A binder for the bleomycin resistance protein from Halobacillus faced a mixed chemical problem at this site. Aromatic rings on the target's strands and loops lay among acidic side chains and open backbone groups. The rings offered nonpolar surface to cover, while any polar group buried along with them would need a partner to replace the water it lost.

Target sequence: MQKVIPTLKISNEEKSQTFYIEGLGFRVDWEHRFEPGYPVFMQISRGEDLLYLTAHEGDCQPGGLVHILVEDVDRFYETLPQEKLEVNPPYEMIEGIRMLSITDPDGNELRFMNMKK

Starting binder, a 70-residue minibinder: GDVKVDLSSKTAAILSFKPTVSLKKIARITDEVIEEYGLEVEASSVDLVPFKAPDGENKKKYRVILFLKN

Modelled complex:
């Protein structure tokens, strides 16, 4: 399905895994290092949505932005560990468009939204 | 050797090469790995990746991702 895989810059692997895996419900599909102890490059997914997370300075810079469409953003919000993530409730962006915005440990922003129903 | 192969995942095979290996040789070795391990590849990518090693030294490596069919 997805033909574009966004890449986001990370620095602290433990904090990033806590945020994406334990917080947002992604799973780790695979990870790679050129040598043991070297920076990680990893693929994570949630459903059919894939992302790359990279610690390599040469891949990209922090502060990326991605939009992720979900069927029901309010239900998605209810599944989150809201206090631990410090996430605000979804809000109505424009008529019928609900959005939840959250920022990862490196300043990358994820915007979850659903279409009008 | 010229290649390091990571087959720990069922959805991707990752190959890495020194930056001095030619792209022609990378392609040939990648084909040999695909045949040797019987991989069913849907797509592939190659990137020359600059990074900083733990000792602070600037390094670069080729990273080849083979996306495997399920």
């Amino acid at each position: 399905m997805q033909k574009v895989i966004p890449t986001l810059k990370i620095s602290n692997e433990e904090k990033s895994q806590t945020f994406y895996i334990e917080g947002l419900g992604f799973r780790v599909d695979w990870e790679h290092r050129f040598e043991p102890g070297y920076p990680v490059f990893m693929q994570i997914s949630r459903g059919e949505d894939l992302l790359y997370l990279t610690a390599h300075e040469g891949d990209c810079q922090p502060g990326g932005l991605v939009h992720i469409l979900v069927e029901d953003v309010d239900r998605f919000y209810e599944t989150l560990p809201q206090e631990k993530l410090e996430v605000n409730p979804p809000y109505e962006m424009i008529e019928g468009i609900r959005m939840l915005s959250i920022t990862d440990p490196d300043g990358n922003e994820l915007r979850f939204m659903n279409m009008k129903k | 050797g010229d290649v390091k192969v990571d087959l720990s995942s069922k959805t991707a095979a990752i190959l890495s090469f020194k930056p001095t290996v030619s792209l022609k040789k990378i392609a040939r070795i990648t084909d040999e790995v695909i045949e040797e391990y019987g991989l069913e590849v849907e797509a592939s990518s190659v990137d020359l990746v600059p990074f900083k090693a733990p000792d602070g030294e600037n390094k670069k490596k080729y990273r080849v991702i083979l996306f495997l069919k399920n």

All structures and binding outcomes described here came from computation, and none was measured. Each mutant was built on the best design so far, the incumbent, and compared with it.

The first mutant was F51→A + K52→Y, in the binder's third strand. F51 had rested against target F34, Y38, P39 and H56, while K52 only grazed target P39 and E57. Predicted binding was weaker, and the mutant could not be placed reliably on the target. Shrinking a phenyl ring to a methyl group probably emptied a well-filled space, although the tyrosine may have contributed.

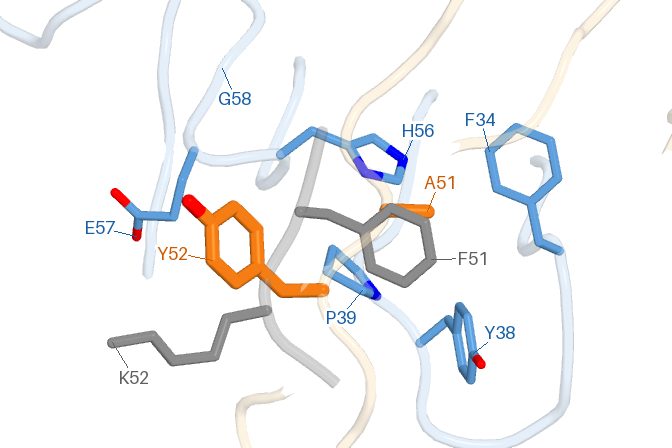
F51→A + K52→Y near target F34, Y38, P39 and H56, with old side chains in gray, new ones in orange and target residues in blue. Each close-up shows one of several predicted models, with close polar atoms joined by dashes; a bond that most other predictions lack is treated as absent in the text.

K61→Y + R63→W put two aromatics on the fourth strand. Both old residues had lain against target F34, and R63 also met target F41 and formed a salt bridge with target D59. The pair reduced predicted binding and left the binding mode uncertain. Tryptophan could not supply arginine's charge, and two rigid rings may have fitted less easily than two flexible chains.

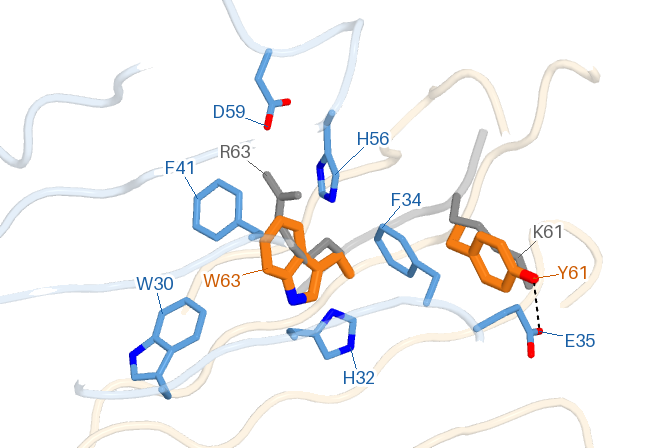
K61→Y + R63→W beside target F34, E35, F41 and D59.

Next came I14→Y + K61→M. I14, in the second strand, had contacted target W30 and H32, and K61 had contacted target F34. Predicted binding was again weaker, with no dependable arrangement to inspect. Crowding by the tyrosine and loss of the lysine's charge were both possible causes.

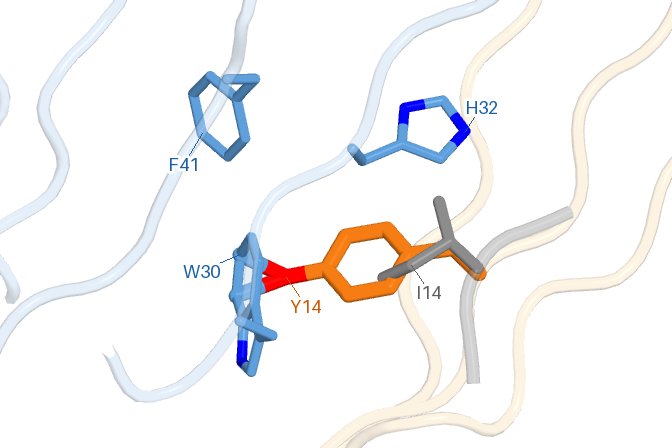
I14→Y with target W30, H32 and F41.

I14→V + R63→V shortened the residue against target W30 and H32 and the one spanning target F34, F41 and D59. Predicted binding fell sharply, and no trustworthy complex emerged. Valine offered less reach at both positions and no charge for the aspartate, so the mutant plausibly lost packing and a salt bridge together.

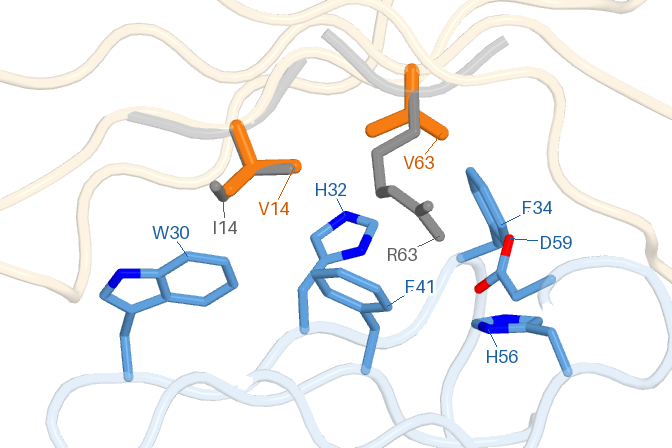
I14→V + R63→V laid onto the earlier design's pose, near target W30, H32, F34, F41 and D59.

In K4→V + I14→Q, the first-strand lysine had hydrogen-bonded to the backbone of target F34 and paired with target E35; I14 had touched target W30 and H32. Predicted binding was reduced, and the binder's placement became doubtful. Valine had no polar tip, while glutamine brought an amide to a ring-lined spot, and either mismatch could have been responsible.

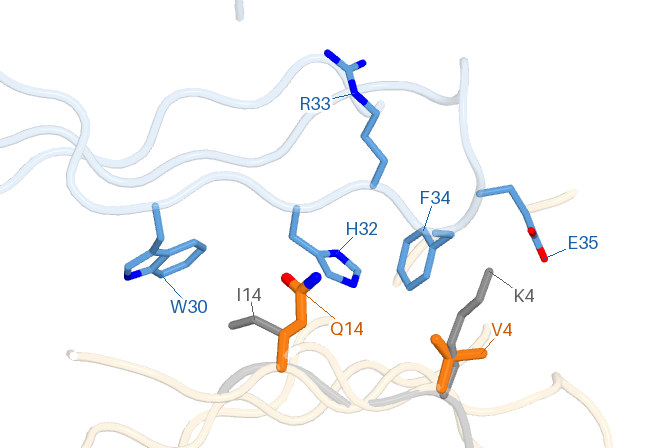
K4→V + I14→Q laid onto the earlier design's pose, near target W30, H32, F34 and E35.

S9→Q changed a single first-strand residue that had sat against target W30. It weakened predicted binding, leaving no reliable model of the complex. Because the edit stood alone, the loss belonged to this position, where a long amide side chain may have been too bulky beside the indole.

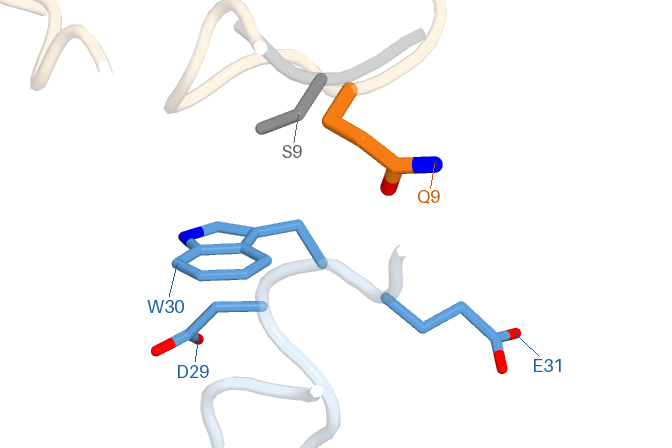
S9→Q with target D29, W30 and E31.

F51→M + R63→Q altered two residues that flanked target F34. F51 also reached target Y38, P39 and H56, and R63 reached target F41 and D59. Predicted binding was much weaker, and the mutant found no convincing position. Methionine kept nonpolar character and glutamine kept hydrogen bonding, which suggested that ring shape, positive charge or both mattered here.

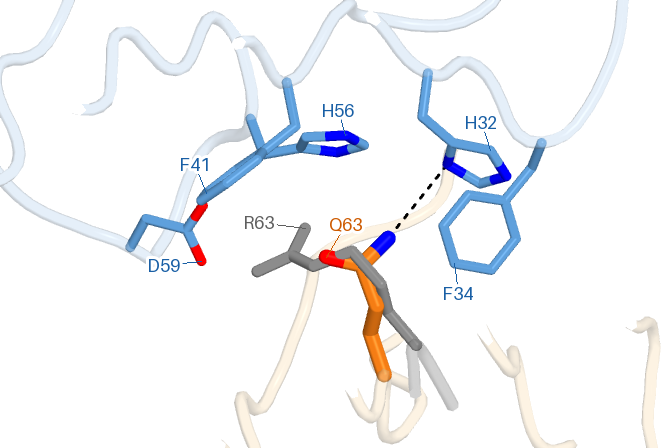
R63→Q among target H32, F34, F41, H56 and D59.

The next mutant was E42→Y + K61→R. E42, in the third strand, had made no lasting contact with the target, and K61 had leaned on target F34. Predicted binding was much stronger, and this became the incumbent. Y42 met target M1, and R61 stayed on target F34 while adding a salt bridge to target E35, although binder I65 left target W30. A new nonpolar contact, a better-placed charge and the removal of an acid near an acidic site could all have helped; the edits were not tested separately.

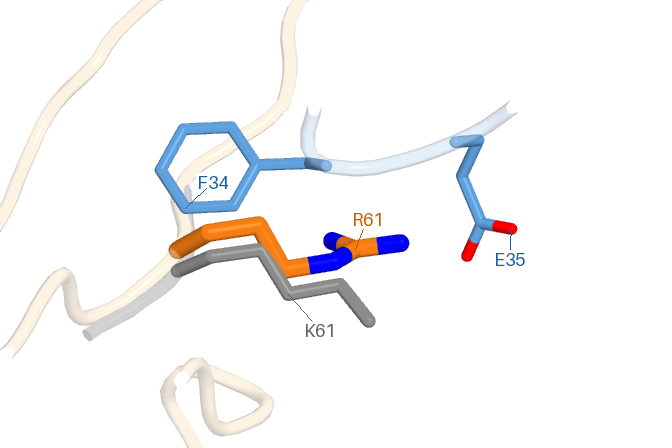
K61→R beside target F34 and E35.

P50→R + F51→W followed. P50 had touched target G58 and shared a backbone hydrogen bond with it, while F51 lay among target F34, Y38, P39 and H56. Predicted binding was reduced. R50 kept the backbone bond without the packing, and W51 reached the same neighbors as phenylalanine. Binder I65 moved from target F41 to W30, K59 lost target Y38, and R61 lost its salt bridge. The larger indole may have nudged the binder aside, though the arginine could not be excluded.

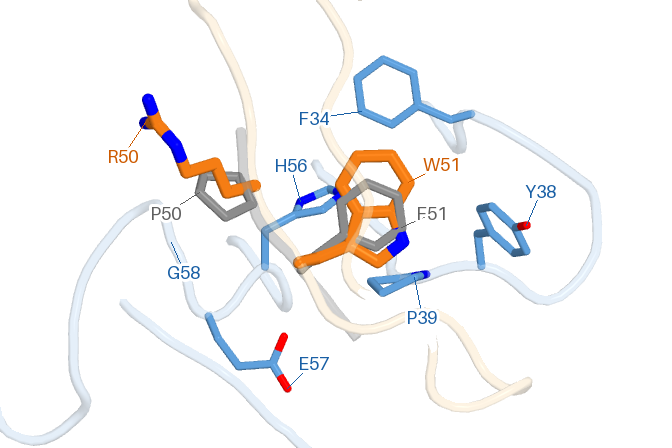
P50→R + F51→W with target F34, Y38, P39, H56 and G58.

V49→L + R63→Q combined an edit at the third-strand valine, which contacted target F34 and H56, with one at the arginine paired to target D59. A large drop in predicted binding resulted, with no credible bound arrangement. Glutamine at 63 had now appeared in two severe losses with different partners, pointing toward the missing arginine without clearing the leucine.

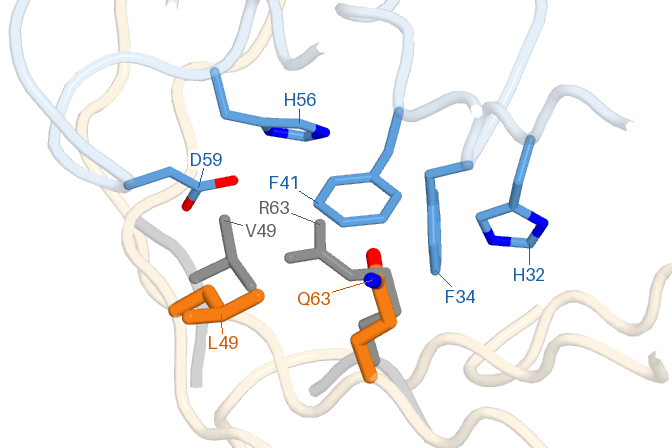
V49→L + R63→Q near target F34, F41, H56 and D59.

P50→T changed only the proline that touched target G58 and bonded to its backbone. Predicted binding improved, and the edit was carried forward. T50 kept the hydrogen bond, binder I65 shifted from target F41 to W30, and R61 lost its bridge to target E35, which therefore seemed dispensable. These contacts did not explain the gain. One possibility was that threonine suited a strand better than proline, whose ring restricts the backbone.

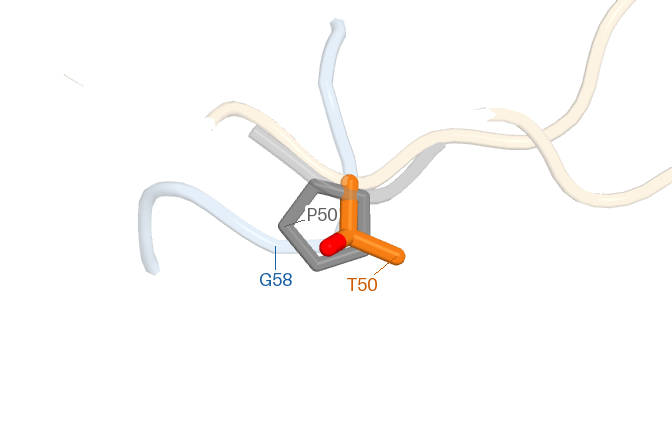
P50→T beside target G58.

V49→I + A53→V enlarged two small nonpolar residues in the third strand, the first against target F34 and H56, the second against target Y38. Predicted binding was far weaker, and the complex could not be modelled with confidence. The added carbons were few, so at least one of these positions probably had little spare room.

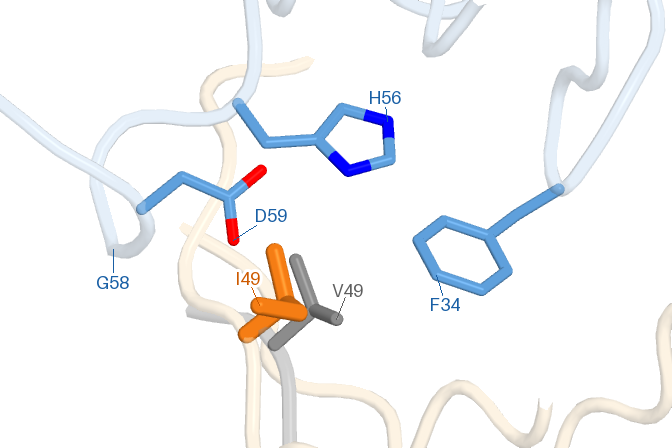
V49→I with target F34, H56, G58 and D59.

In D6→S + A53→R, the first-strand aspartate had only brushed target E31 and H32, while A53 had lain on target Y38. This mutant had greatly reduced predicted binding and no settled placement. A second heavy loss with a larger residue at 53 was consistent with a close approach to the tyrosine, though neither replacement was tried alone.

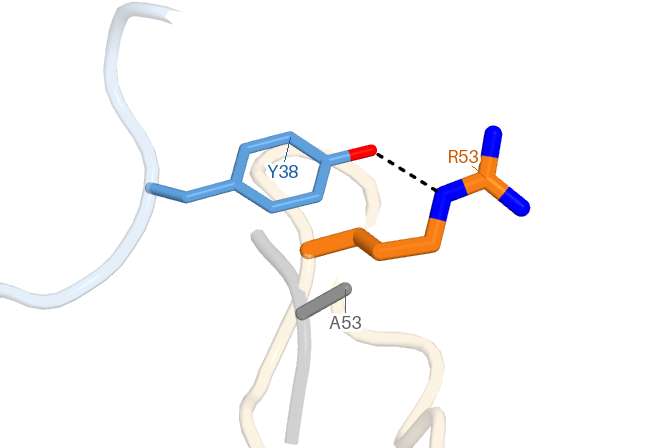
A53→R beside target Y38.

T11→L + F51→M paired a loop residue that skimmed target W30 with the phenylalanine among target F34, Y38, P39 and H56. Predicted binding dropped steeply. Yet L11 contacted target D29 and W30, M51 retained its predecessor's neighbors, and binder P54 gained target G37, while binder K52 lost a backbone hydrogen bond to target E57. The contacts alone hardly accounted for so large a loss. Flexible methionine may have fitted the rings less well than phenylalanine, as the earlier M51 mutant also suggested.

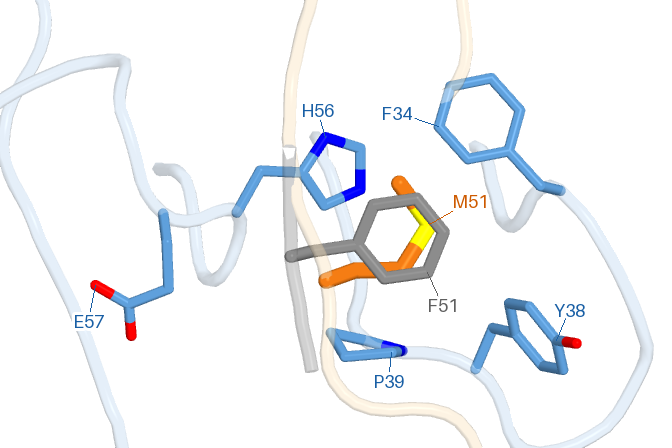
F51→M among target F34, Y38, P39, H56 and E57.

S8→V + T50→K came next. S8, in the first strand, had no persistent target contact, and T50 held the backbone bond to target G58. Predicted binding was stronger, making this the new incumbent. V8 settled against target W30 and H32, and K50 preserved the backbone bond. Binder K4 gained a hydrogen bond to the backbone of target R33 but lost its bridge to E35, binder D6 bonded to target H32, and binder I65 returned from target W30 to F41. Valine plausibly covered the rings and steadied its strand, while lysine may have suited the nearby acids; their shares were unknown.

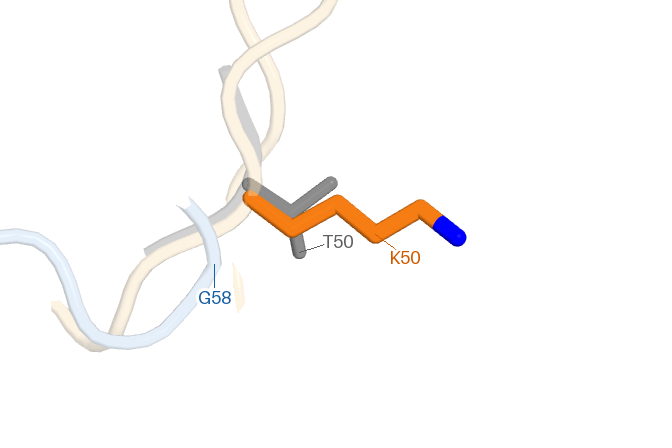
T50→K beside target G58.

R61→I + R63→F replaced both arginines lying on target F34, including the one that also met target F41 and D59. Predicted binding was much reduced. I61 still touched target F34, and F63 contacted target H32, F34 and F41, but the salt bridge was gone. Binder K50 switched its backbone bond from target G58 to E57, and binder K4 lost target R33. Nonpolar contact apparently could not substitute for the arginines' charge and reach.

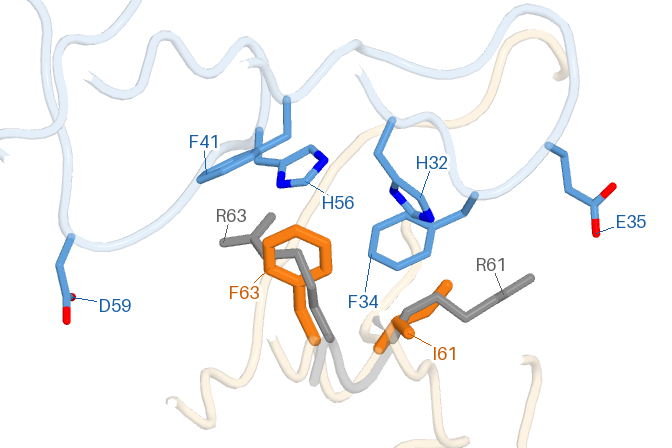
R61→I + R63→F near target H32, F34, E35, F41 and D59.

V49→S put a hydroxyl where valine had contacted target F34 and H56. Predicted binding was weaker. S49 still touched target F34 and hydrogen-bonded to target H56 and D59, and binder R63 also gained a bond to target H56. The new bonds probably failed to repay the cost of burying a polar group and losing nonpolar packing. Together with the leucine and isoleucine mutants, this suggested a space sized for valine.

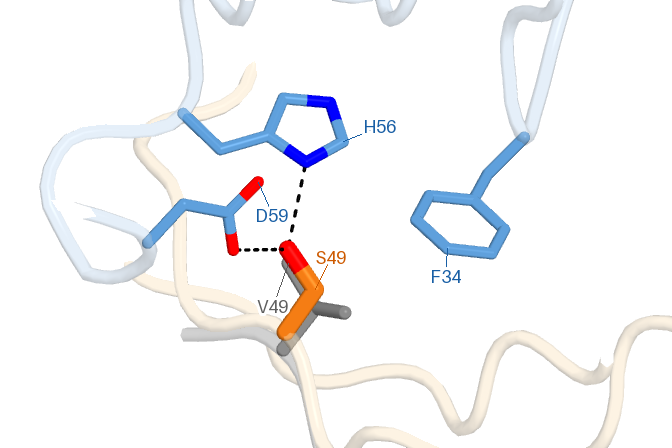
V49→S with target F34, H56 and D59.

I14→H + F67→V edited the isoleucine on target W30 and H32 and the fourth-strand phenylalanine on target I5. Predicted binding weakened greatly. H14 kept both neighbors, but V67 made no steady target contact, and binder K4 lost its bond to target R33. Valine was likely too short to reach, and histidine may have been a poorer nonpolar partner than isoleucine.

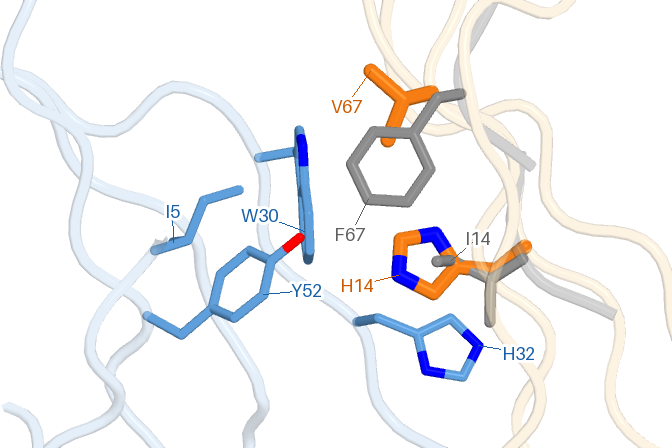
I14→H + F67→V with target I5, W30, H32 and Y52.

K4→Y + V8→I changed the lysine bonded to the backbone of target R33 and F34 and the valine against target W30 and H32. Predicted binding was reduced. Neither new residue held a contact with the target, and binder L7 met target W30 while S9 left it. The first strand appeared to have shifted, perhaps through loss of the lysine's bonds or the isoleucine's extra bulk.

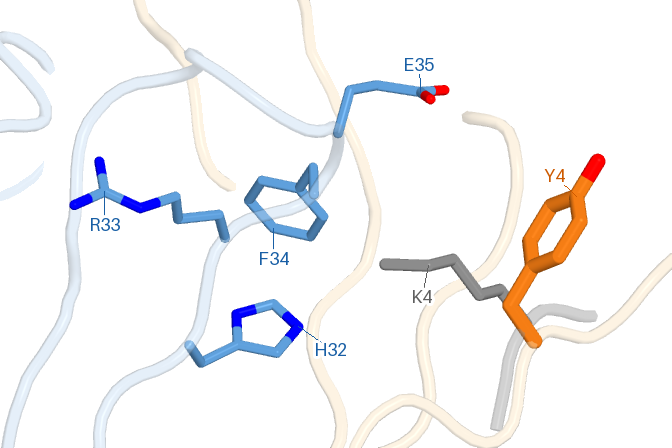
K4→Y near target H32, R33, F34 and E35.

The best design overall carried S8→V + E42→Y + P50→K + K61→R relative to the start. Its predicted binding was much stronger than the starting binder's, and its interface was modelled confidently.

Final binder: GDVKVDLVSKTAAILSFKPTVSLKKIARITDEVIEEYGLEVYASSVDLVKFKAPDGENKKRYRVILFLKN

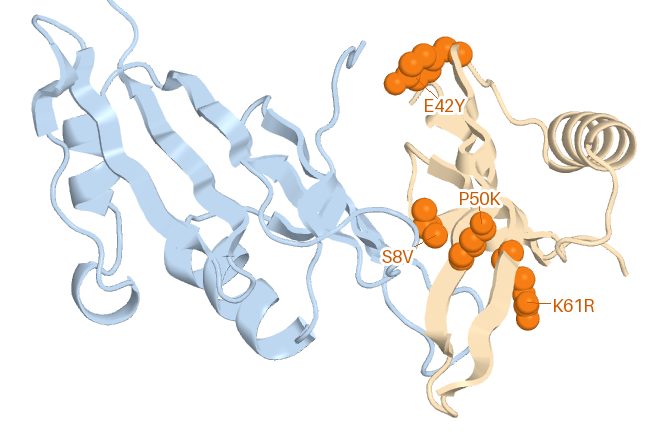
The final complex, with the target in pale blue, the binder in pale orange and side chains that differ from the start as orange spheres.

The predictions favored closely fitted cover for the target's rings. Around target F34, Y38, P39 and H56, this meant phenylalanine at binder position 51, valine at 49 and alanine at 53. Against target W30, it meant a small residue at binder position 9, with valine at 8 and isoleucine at 14 also covering H32. Binder aromatics at 42 and 67 reached target M1 and I5.

The favored polar anchors were binder R63, lying across target F34 and F41 and pairing with D59, and binder K4, bonding to the target backbone. Arginine at 61 lay on target F34. Position 50 kept its backbone bond to target G58 with several side chains, and threonine there was preferred to proline. The predictions argued against replacing R63, enlarging the residues at 9, 49 or 53, shortening 67, or trading nonpolar packing at 49 for hydrogen bonds. Most of these preferences rested on paired edits, and only those at 9, 49 and 50 had support from an edit made alone.